Tuning a nanobody against a DUF6984 family protein

The target is a DUF6984 family protein from Adhaeribacter, possibly a single domain of it: MEKRQLKPEEIKLIEKLLHDKPEAKKLLPQLRTVQVEELPDGGMGSLRFAGSNSPERRLGKEIAAQIGHDVDKVPITVSLRIDNFGDLYELDFWKVNFSPIRQLPEFK

The starting nanobody, numbered sequentially along its chain: EVQLVESGGGLVQAGGSLRLSCVASGITFDLIIYAWYRQPPGNERDWVATIFLDKQYHADSVKGRFTVSRDNAKNTLYLQMNSLEPEDTATYYCWDYSNKIWGQGTLVTVSS

In silico complex, binder last:
Amino acid sequence: MEKRQLKPEEIKLIEKLLHDKPEAKKLLPQLRTVQVEELPDGGMGSLRFAGSNSPERRLGKEIAAQIGHDVDKVPITVSLRIDNFGDLYELDFWKVNFSPIRQLPEFK
Amino acid sequence: EVQLVESGGGLVQAGGSLRLSCVASGITFDLIIYAWYRQPPGNERDWVATIFLDKQYHADSVKGRFTVSRDNAKNTLYLQMNSLEPEDTATYYCWDYSNKIWGQGTLVTVSS
């Protein structure tokens, strides 16, 4: 509900997801200032990024996806999505057993 | 319009093998994470396996027995099930994480 900046661990995760992505040049500089809302997704930790106020703003595409693990060793799938204007839209988490995320996943 | 259709379920003896298919329509198989889930009769849906690109992940209960594969030319995901046991009896569902879409399910019954 209330907007906030990204936490340091969220920035780290997004930087890893953007590694070697063509979108990184545009998106990486924005990470320190962009605003997000935490989604009511049952403790999965998904984030919606603030963006254009255009009524035509919508989900565009998924630009990065990865699988990591929680501290309980249960896999967490992660997706980074941009809107139709090419700006950050959503960081989505899905823990495969439907339980809340205990810690953001790490990848190699 | 995205749809997932599972097939290949049926009755099989314990120790046997079965191969399930999940055909996707209306999607491109680029960066999509697919998974298999199963719902035993009267129970909740449990994670079985996930595939992303050339990597796959399995629930402990099926490691070494089940393998996931994909054929991008046919837009098809496969689940090869070996050394089946009665506790593997369930309706098996294909899951497209990127589009948040479930298939309709295919029933697997493993008799002792």
């Amino acid at each position: 509900m209330e907007k906030r900046q990204l936490k340091p661990e969220e920035i780290k995760l997004i930087e890893k997801l953007l590694h070697d992505k063509p979108e990184a040049k545009k998106l990486l500089p924005q990470l320190r200032t962009v605003q997000v809302e935490e989604l009511p997704d049952g403790g999965m930790g998904s984030l919606r990024f603030a963006g254009s106020n255009s009524p035509e703003r919508r989900l565009g595409k998924e630009i990065a996806a990865q699988i990591g693990h929680d501290v309980d060793k249960v896999p967490i799938t992660v997706s980074l999505r941009i809107d139709n204007f090419g700006d950050l839209y959503e960081l989505d988490f899905w823990k495969v057993n439907f339980s809340p995320i205990r810690q953001l996943p790490e990848f190699k | 319009e995205v749809q997932l259709v599972e097939s290949g379920g049926g009755l099989v003896q314990a120790g046997g093998s079965l191969r399930l298919s999940c055909v996707a329509s209306g999607i491109t198989f680029d960066l999509i994470i697919y998974a298999w889930y199963r719902q035993p009769p009267g129970n909740e849906r449990d994670w079985v396996a996930t595939i992303f690109l050339d990597k796959q992940y399995h629930a402990d209960s099926v490691k070494g027995r089940f393998t996931v594969s994909r054929d991008n030319a046919k837009n098809t995901l496969y689940l090869q099930m070996n050394s089946l046991e009665p506790e593997d009896t369930a309706t098996y569902y294909c899951w497209d994480y990127s589009n948040k879409i479930w298939g309709q399910g295919t029933l697997v019954t493993v008799s002792s």

Every structure and binding effect described here comes from computation, and none has been measured.

What do L53→Y and Y97→E do to the starting design, our first baseline? The binder's L53, in CDR2, has no steady contact. Its Y97, in CDR3, lies against target T77, V78, S79, D92 and W94, hydrogen bonding to D92 and to the backbone at T77 and D92.

Result: Predicted affinity rises, and both mutations join the baseline. Y53 hydrogen bonds to target E62 and rests on A65. E97 keeps contact with target W94 but sits near the like-charged D92, while binder I33, A35 and Y37 now pack against W94. The new CDR2 contacts and the closer fit around W94 may outweigh the lost hydrogen bonds, though neither mutation can be credited alone.

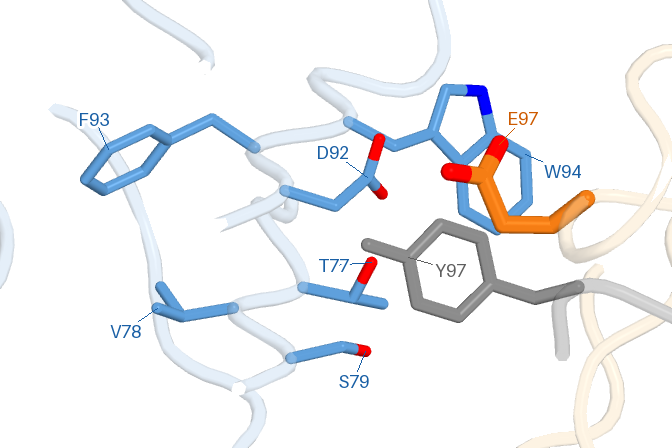
Y97→E near target T77, S79, D92 and W94, with the old side chain gray, the new one orange and target residues blue. Each close-up shows one of several predicted models, with close polar atoms joined by dashes; the text goes by what most predictions agree on, which may be fewer bonds.

Can F52→D put an acid in place of a CDR2 ring? The binder's F52 covers target A65, Q66, I67 and T77.

Result: Predicted affinity falls sharply, so F52 stays. The pose shifts, and D52 only grazes target A65. A short, charged side chain is probably a poor cover for this largely nonpolar patch.

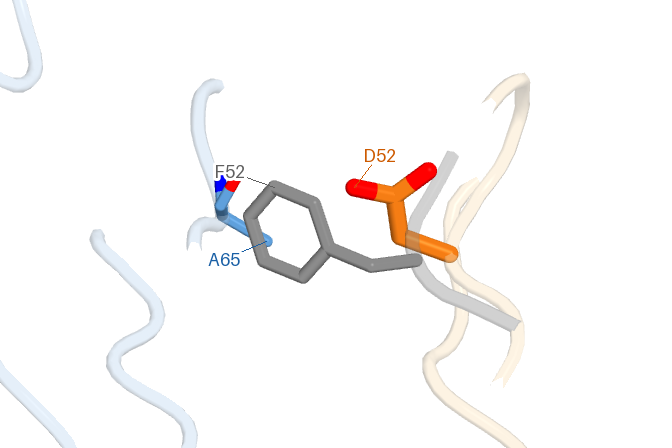
F52→D beside target A65, with the old binder laid onto the new pose.

How does the binder respond to Y34→I with Y53→Q? Its Y34, in CDR1, has no steady partner, while Y53 touches target E62 and A65.

Result: The pair is dropped, as predicted affinity falls. Neither new residue makes a lasting contact, and binder I33, A35 and Y37 stop packing on target W94. Losing the Y53 ring is a plausible cause, but replacing Y34 could also unsettle its neighbors.

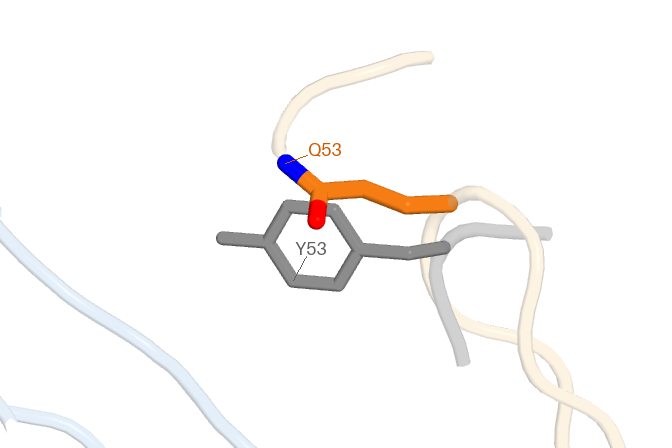
Y53→Q, with the old binder laid onto the new pose and no target residue close enough to draw.

What if two CDR3 charges are reversed, with E97→K and K100→D? Binder E97 touches target W94 near D92. Binder K100 forms a salt bridge with D92, close to the positive target R81.

Result: Predicted affinity falls, and the baseline is unchanged. K97 takes over both the bridge to D92 and the proximity to R81, leaving D100 without a steady contact. Binder I33 and A35 lose target W94, so the swap seems to relocate a salt bridge while giving up packing.

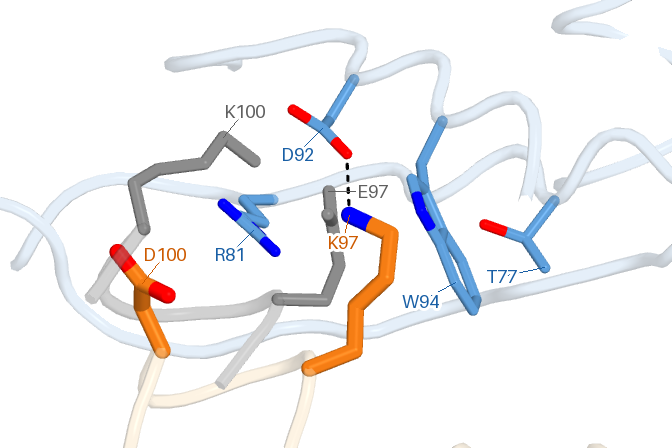
E97→K and K100→D with target T77, R81, D92 and W94.

What difference does one hydroxyl make, in F52→Y? The binder's phenylalanine spans target A65, Q66, I67 and T77.

Result: There is a steep fall in predicted affinity, and the mutation is discarded. Y52 keeps only A65 of those partners. New hydrogen bonds appear elsewhere, but binder I33, A35 and Y37 no longer pack on target W94. The polar tip may be hard to accommodate in this patch.

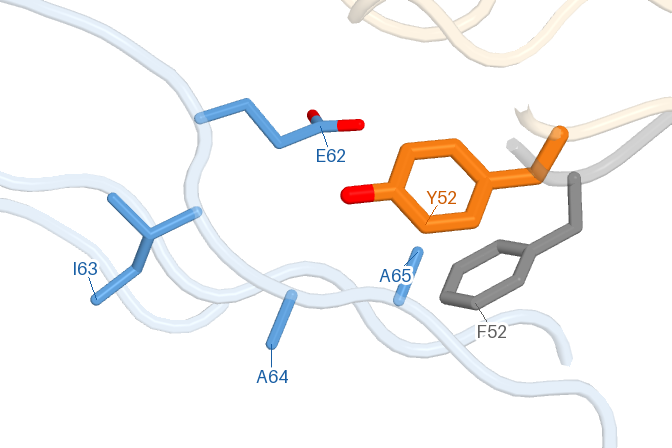
F52→Y near target E62, I63, A64 and A65, with the old binder laid onto the new pose.

What comes of S98→L in CDR3? In the baseline, the binder's serine just brushes target R81.

Result: Predicted affinity rises, and L98 enters the baseline. The leucine rests against target L59 and R81, and binder E97 gains a salt bridge to R81. Nonpolar contact with L59 and the arginine's carbon chain likely helps, as may the new charge pair.

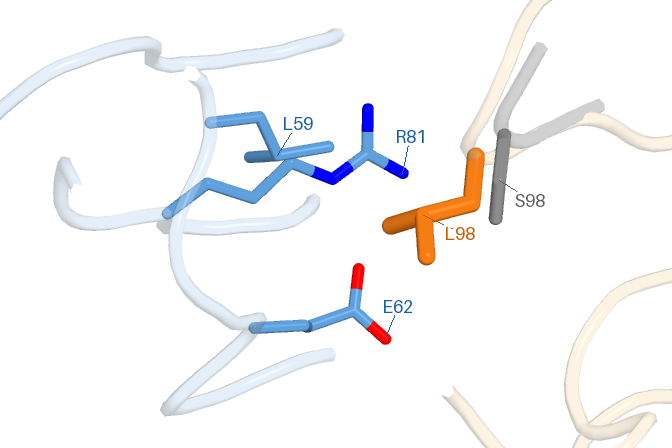
S98→L with target L59, E62 and R81.

How about F52→W together with L98→D? Binder F52 sits on target A65, Q66, I67 and T77, and binder L98 on L59 and R81.

Result: Predicted affinity falls a long way, and neither mutation is kept. No reliable pose emerges, so there are no contacts to interpret. The larger ring might crowd its site, or the acid might suit L59 poorly, but these remain guesses.

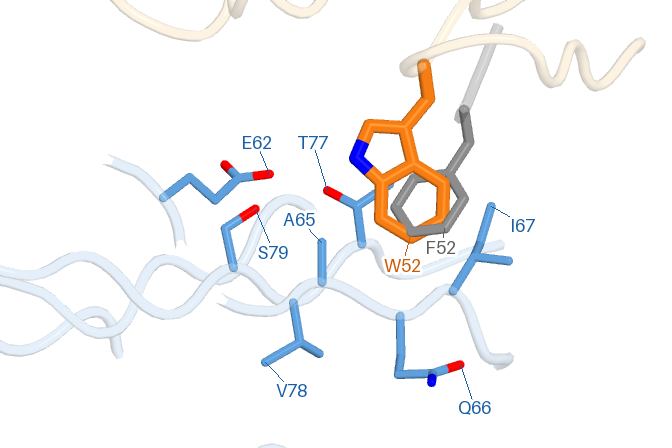
F52→W near target A65, Q66, I67 and T77.

Can a tryptophan change places within CDR3, through W95→L and L98→W? The binder's W95 lies against target W94 and F98, while its L98 touches L59 and R81.

Result: A large fall in predicted affinity leaves the baseline as it is. L95 holds target W94 but loses F98, and W98 trades target L59 for E62 while keeping R81. Binder I33, A35 and Y37 also stop packing on W94. A leucine may be too small to sustain this aromatic cluster, although the added bulk at 98 could share the blame.

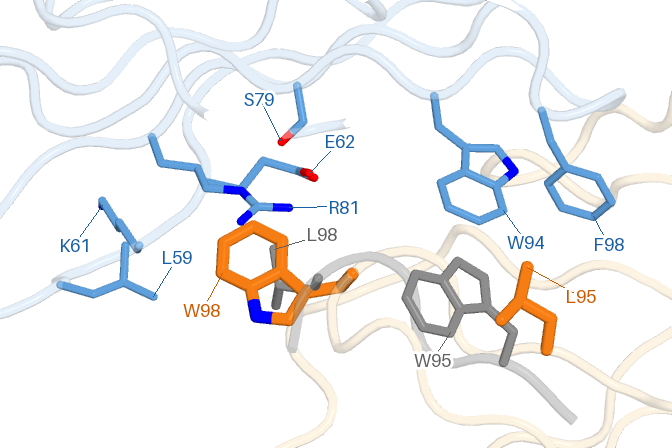
W95→L and L98→W with target L59, E62, R81, W94 and F98.

Where do F29→K and E97→H lead? Binder F29, in CDR1, rests on target G60 and K61. Binder E97 bridges to target R81 and touches W94, with D92 nearby.

Result: Predicted affinity falls, so both are set aside. H97 hydrogen bonds to target D92 and keeps W94, but the R81 bridge is gone, and K29 has no steady contact. Either loss could matter, and a lysine may be unwelcome beside target K61.

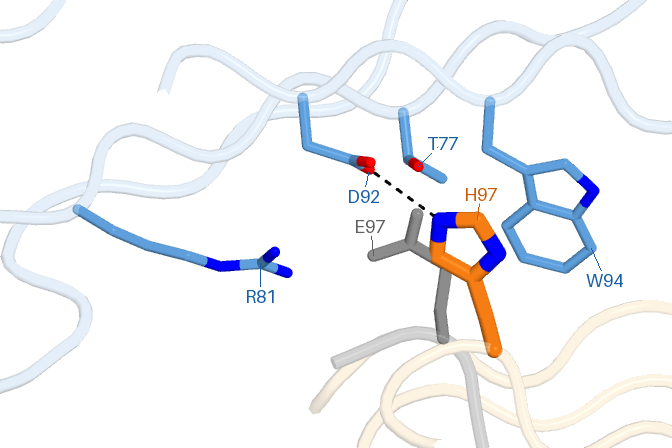
E97→H with target T77, R81, D92 and W94.

What happens with I33→E and L98→A? The binder's I33, in CDR1, packs against target W94, and its L98 against L59 and R81.

Result: Predicted affinity rises, making this the new baseline. E33 forms a salt bridge with target R81 and a hydrogen bond to S79, despite lying near the acidic E62 and D92. A98 only skims target L59, R81 and E90, and binder E97 gives up its bridge. Binder W47, T50 and Y57 gain contacts with target N97, V96 and P75, respectively. The polar links from E33 probably help, perhaps with room freed by the alanine, but the two effects cannot be separated.

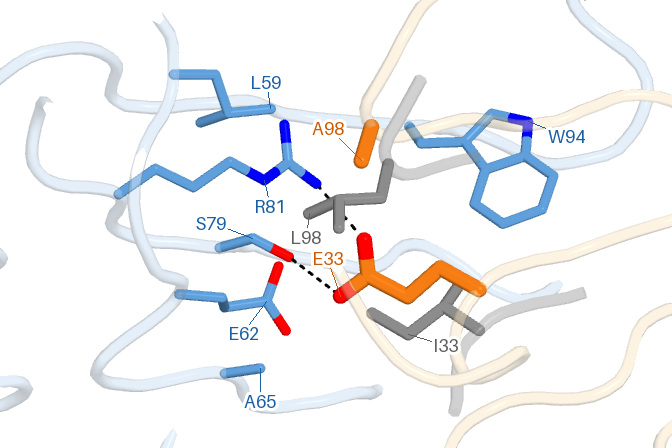
I33→E and L98→A with target L59, E62, S79, R81 and W94.

How does F52→Y fare on this baseline? Binder F52 still covers target A65, Q66, I67 and T77.

Result: Predicted affinity falls, less steeply than before, and F52 remains. Y52 keeps all four partners and adds a hydrogen bond to the backbone of target Q66, so the contacts do not explain the decline. One possibility is that stripping water from the hydroxyl costs more than the bond returns.

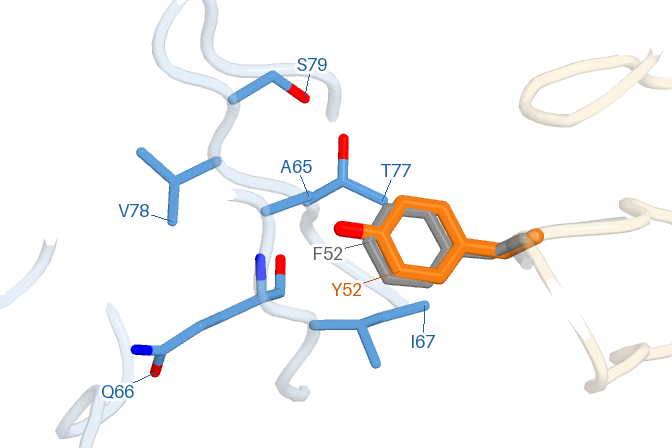
F52→Y with target A65, Q66, I67 and T77.

What does T50→R do in CDR2? The binder's small threonine sits against target W94 and V96.

Result: Predicted affinity falls heavily, and T50 is retained. R50 bridges to target D92, hydrogen bonds to T77 and touches W94, but it loses V96 and approaches the like-charged R81. The pose shifts, and binder F29 leaves target L59 and K61. The arginine seems too long to fit without moving the rest of the interface.

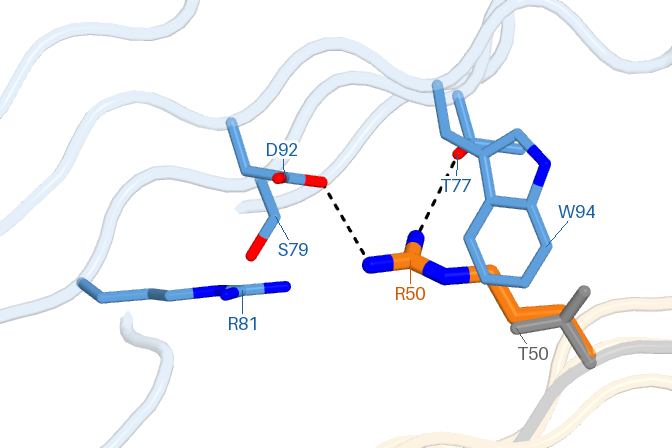
T50→R with target T77, R81, D92 and W94, the old binder laid onto the new pose.

What is the effect of Y57→F with E97→K? Binder Y57, in CDR2, touches target I67 and P75, and binder E97 lies on W94 near D92.

Result: The baseline stands, as predicted affinity falls sharply. F57 keeps only target I67. K97 bridges to target D92 and hydrogen bonds to S79, but comes close to R81, and binder F29, W47 and T50 each lose a contact. Repulsion from R81 and thinner packing may outweigh the new bonds.

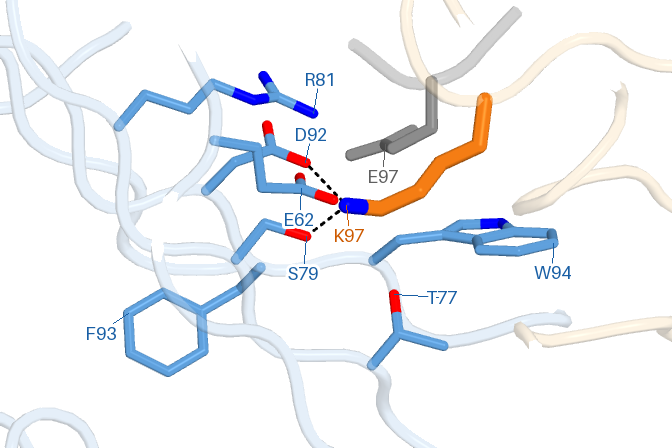
E97→K with target S79, R81, D92 and W94.

What follows from F29→Q and K55→R? The binder's F29 now lies along target L59, K61 and E62, while its K55, in CDR2, has no steady partner.

Result: Predicted affinity is about level, and the baseline is kept. Q29 loses target L59, but still touches K61 and E62 and hydrogen bonds to the E62 backbone. R55 merely grazes target I67. At position 29, a polar bond may make up for some lost packing.

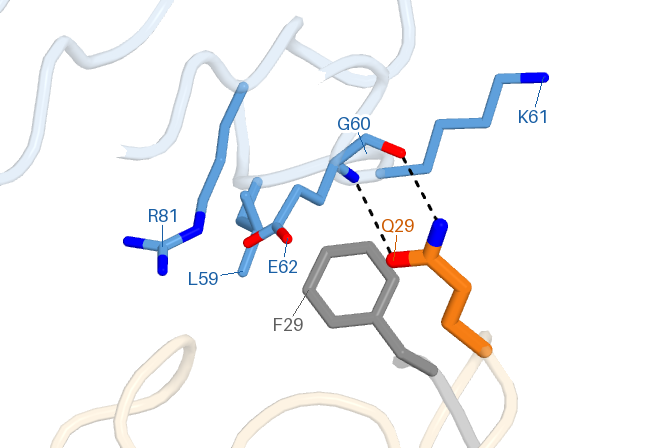
F29→Q with target L59, K61 and E62.

Does I32→H matter in CDR1? The binder's isoleucine makes only glancing contact with target E62.

Result: Predicted affinity hardly moves, so I32 stays. H32 is just as distant from target E62. Binder E33 picks up target W94 while F29 loses L59 and K61. Position 32 appears too peripheral for this swap to count.

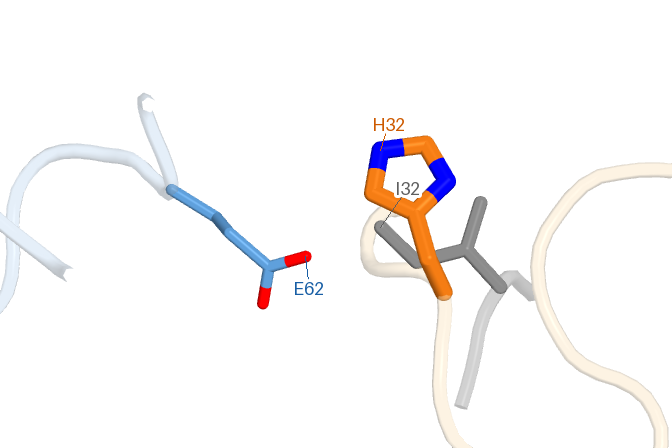
I32→H beside target E62.

What about Y34→A with E97→K? Binder Y34 has only faint contact with target W94, and binder E97 packs on that ring near D92.

Result: Predicted affinity falls steeply, and neither mutation is carried forward. A34 likewise only brushes W94. K97 bridges to target D92 and hydrogen bonds to T77 and S79, but it sits near R81, and binder E33 loses its bridge to that arginine. The lysine may disrupt the charge network, though removing Y34 could also weaken the binder's own fold.

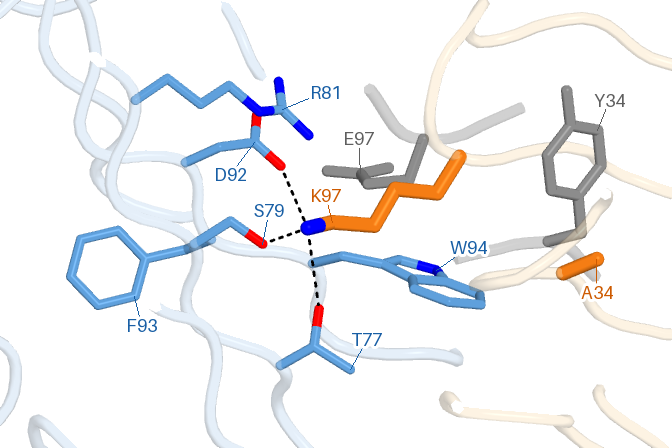
E97→K and Y34→A with target T77, S79, R81, D92 and W94.

The best design overall carries I33→E, L53→Y, Y97→E and S98→A. Its predicted affinity is far above that of the start, and its interface is modelled with confidence.

Its sequence: EVQLVESGGGLVQAGGSLRLSCVASGITFDLIEYAWYRQPPGNERDWVATIFYDKQYHADSVKGRFTVSRDNAKNTLYLQMNSLEPEDTATYYCWDEANKIWGQGTLVTVSS

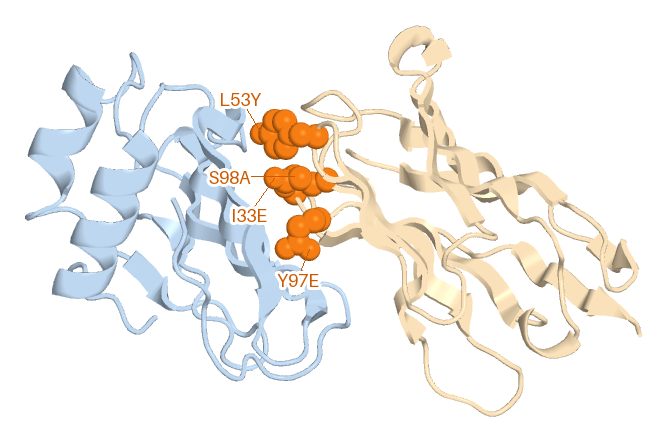
The whole final complex, with the target pale blue, the binder pale orange and side chains that differ from the start as orange spheres.

The predictions favor a binder that closely surrounds target W94, V96 and F98. Binder A35, Y37, W47, T50, W95 and W102 do this work, with Y37 also hydrogen bonding to W94 and the V96 backbone. Position 50 does better small than as arginine, and 95 is probably best left as tryptophan. On the patch around target A65 and I67, binder 52 prefers phenylalanine to every alternative tried, flanked by Y53 reaching target E62 and Y57 reaching P75.

Around target R81 and D92, the favored arrangement is an acid at binder 33 for R81 and S79, a lysine at 100 for D92, and glutamate at 97. Leucine or alanine suits 98, while 29, 32 and 55 show some tolerance. The predictions argue against a charged or hydroxylated side chain at 52, and against a positive charge at 50 or 97, although lysine at 97 always comes with another mutation. Each of those positive side chains reaches target D92 but also approaches R81, and each such design loses packing elsewhere and falls in predicted affinity.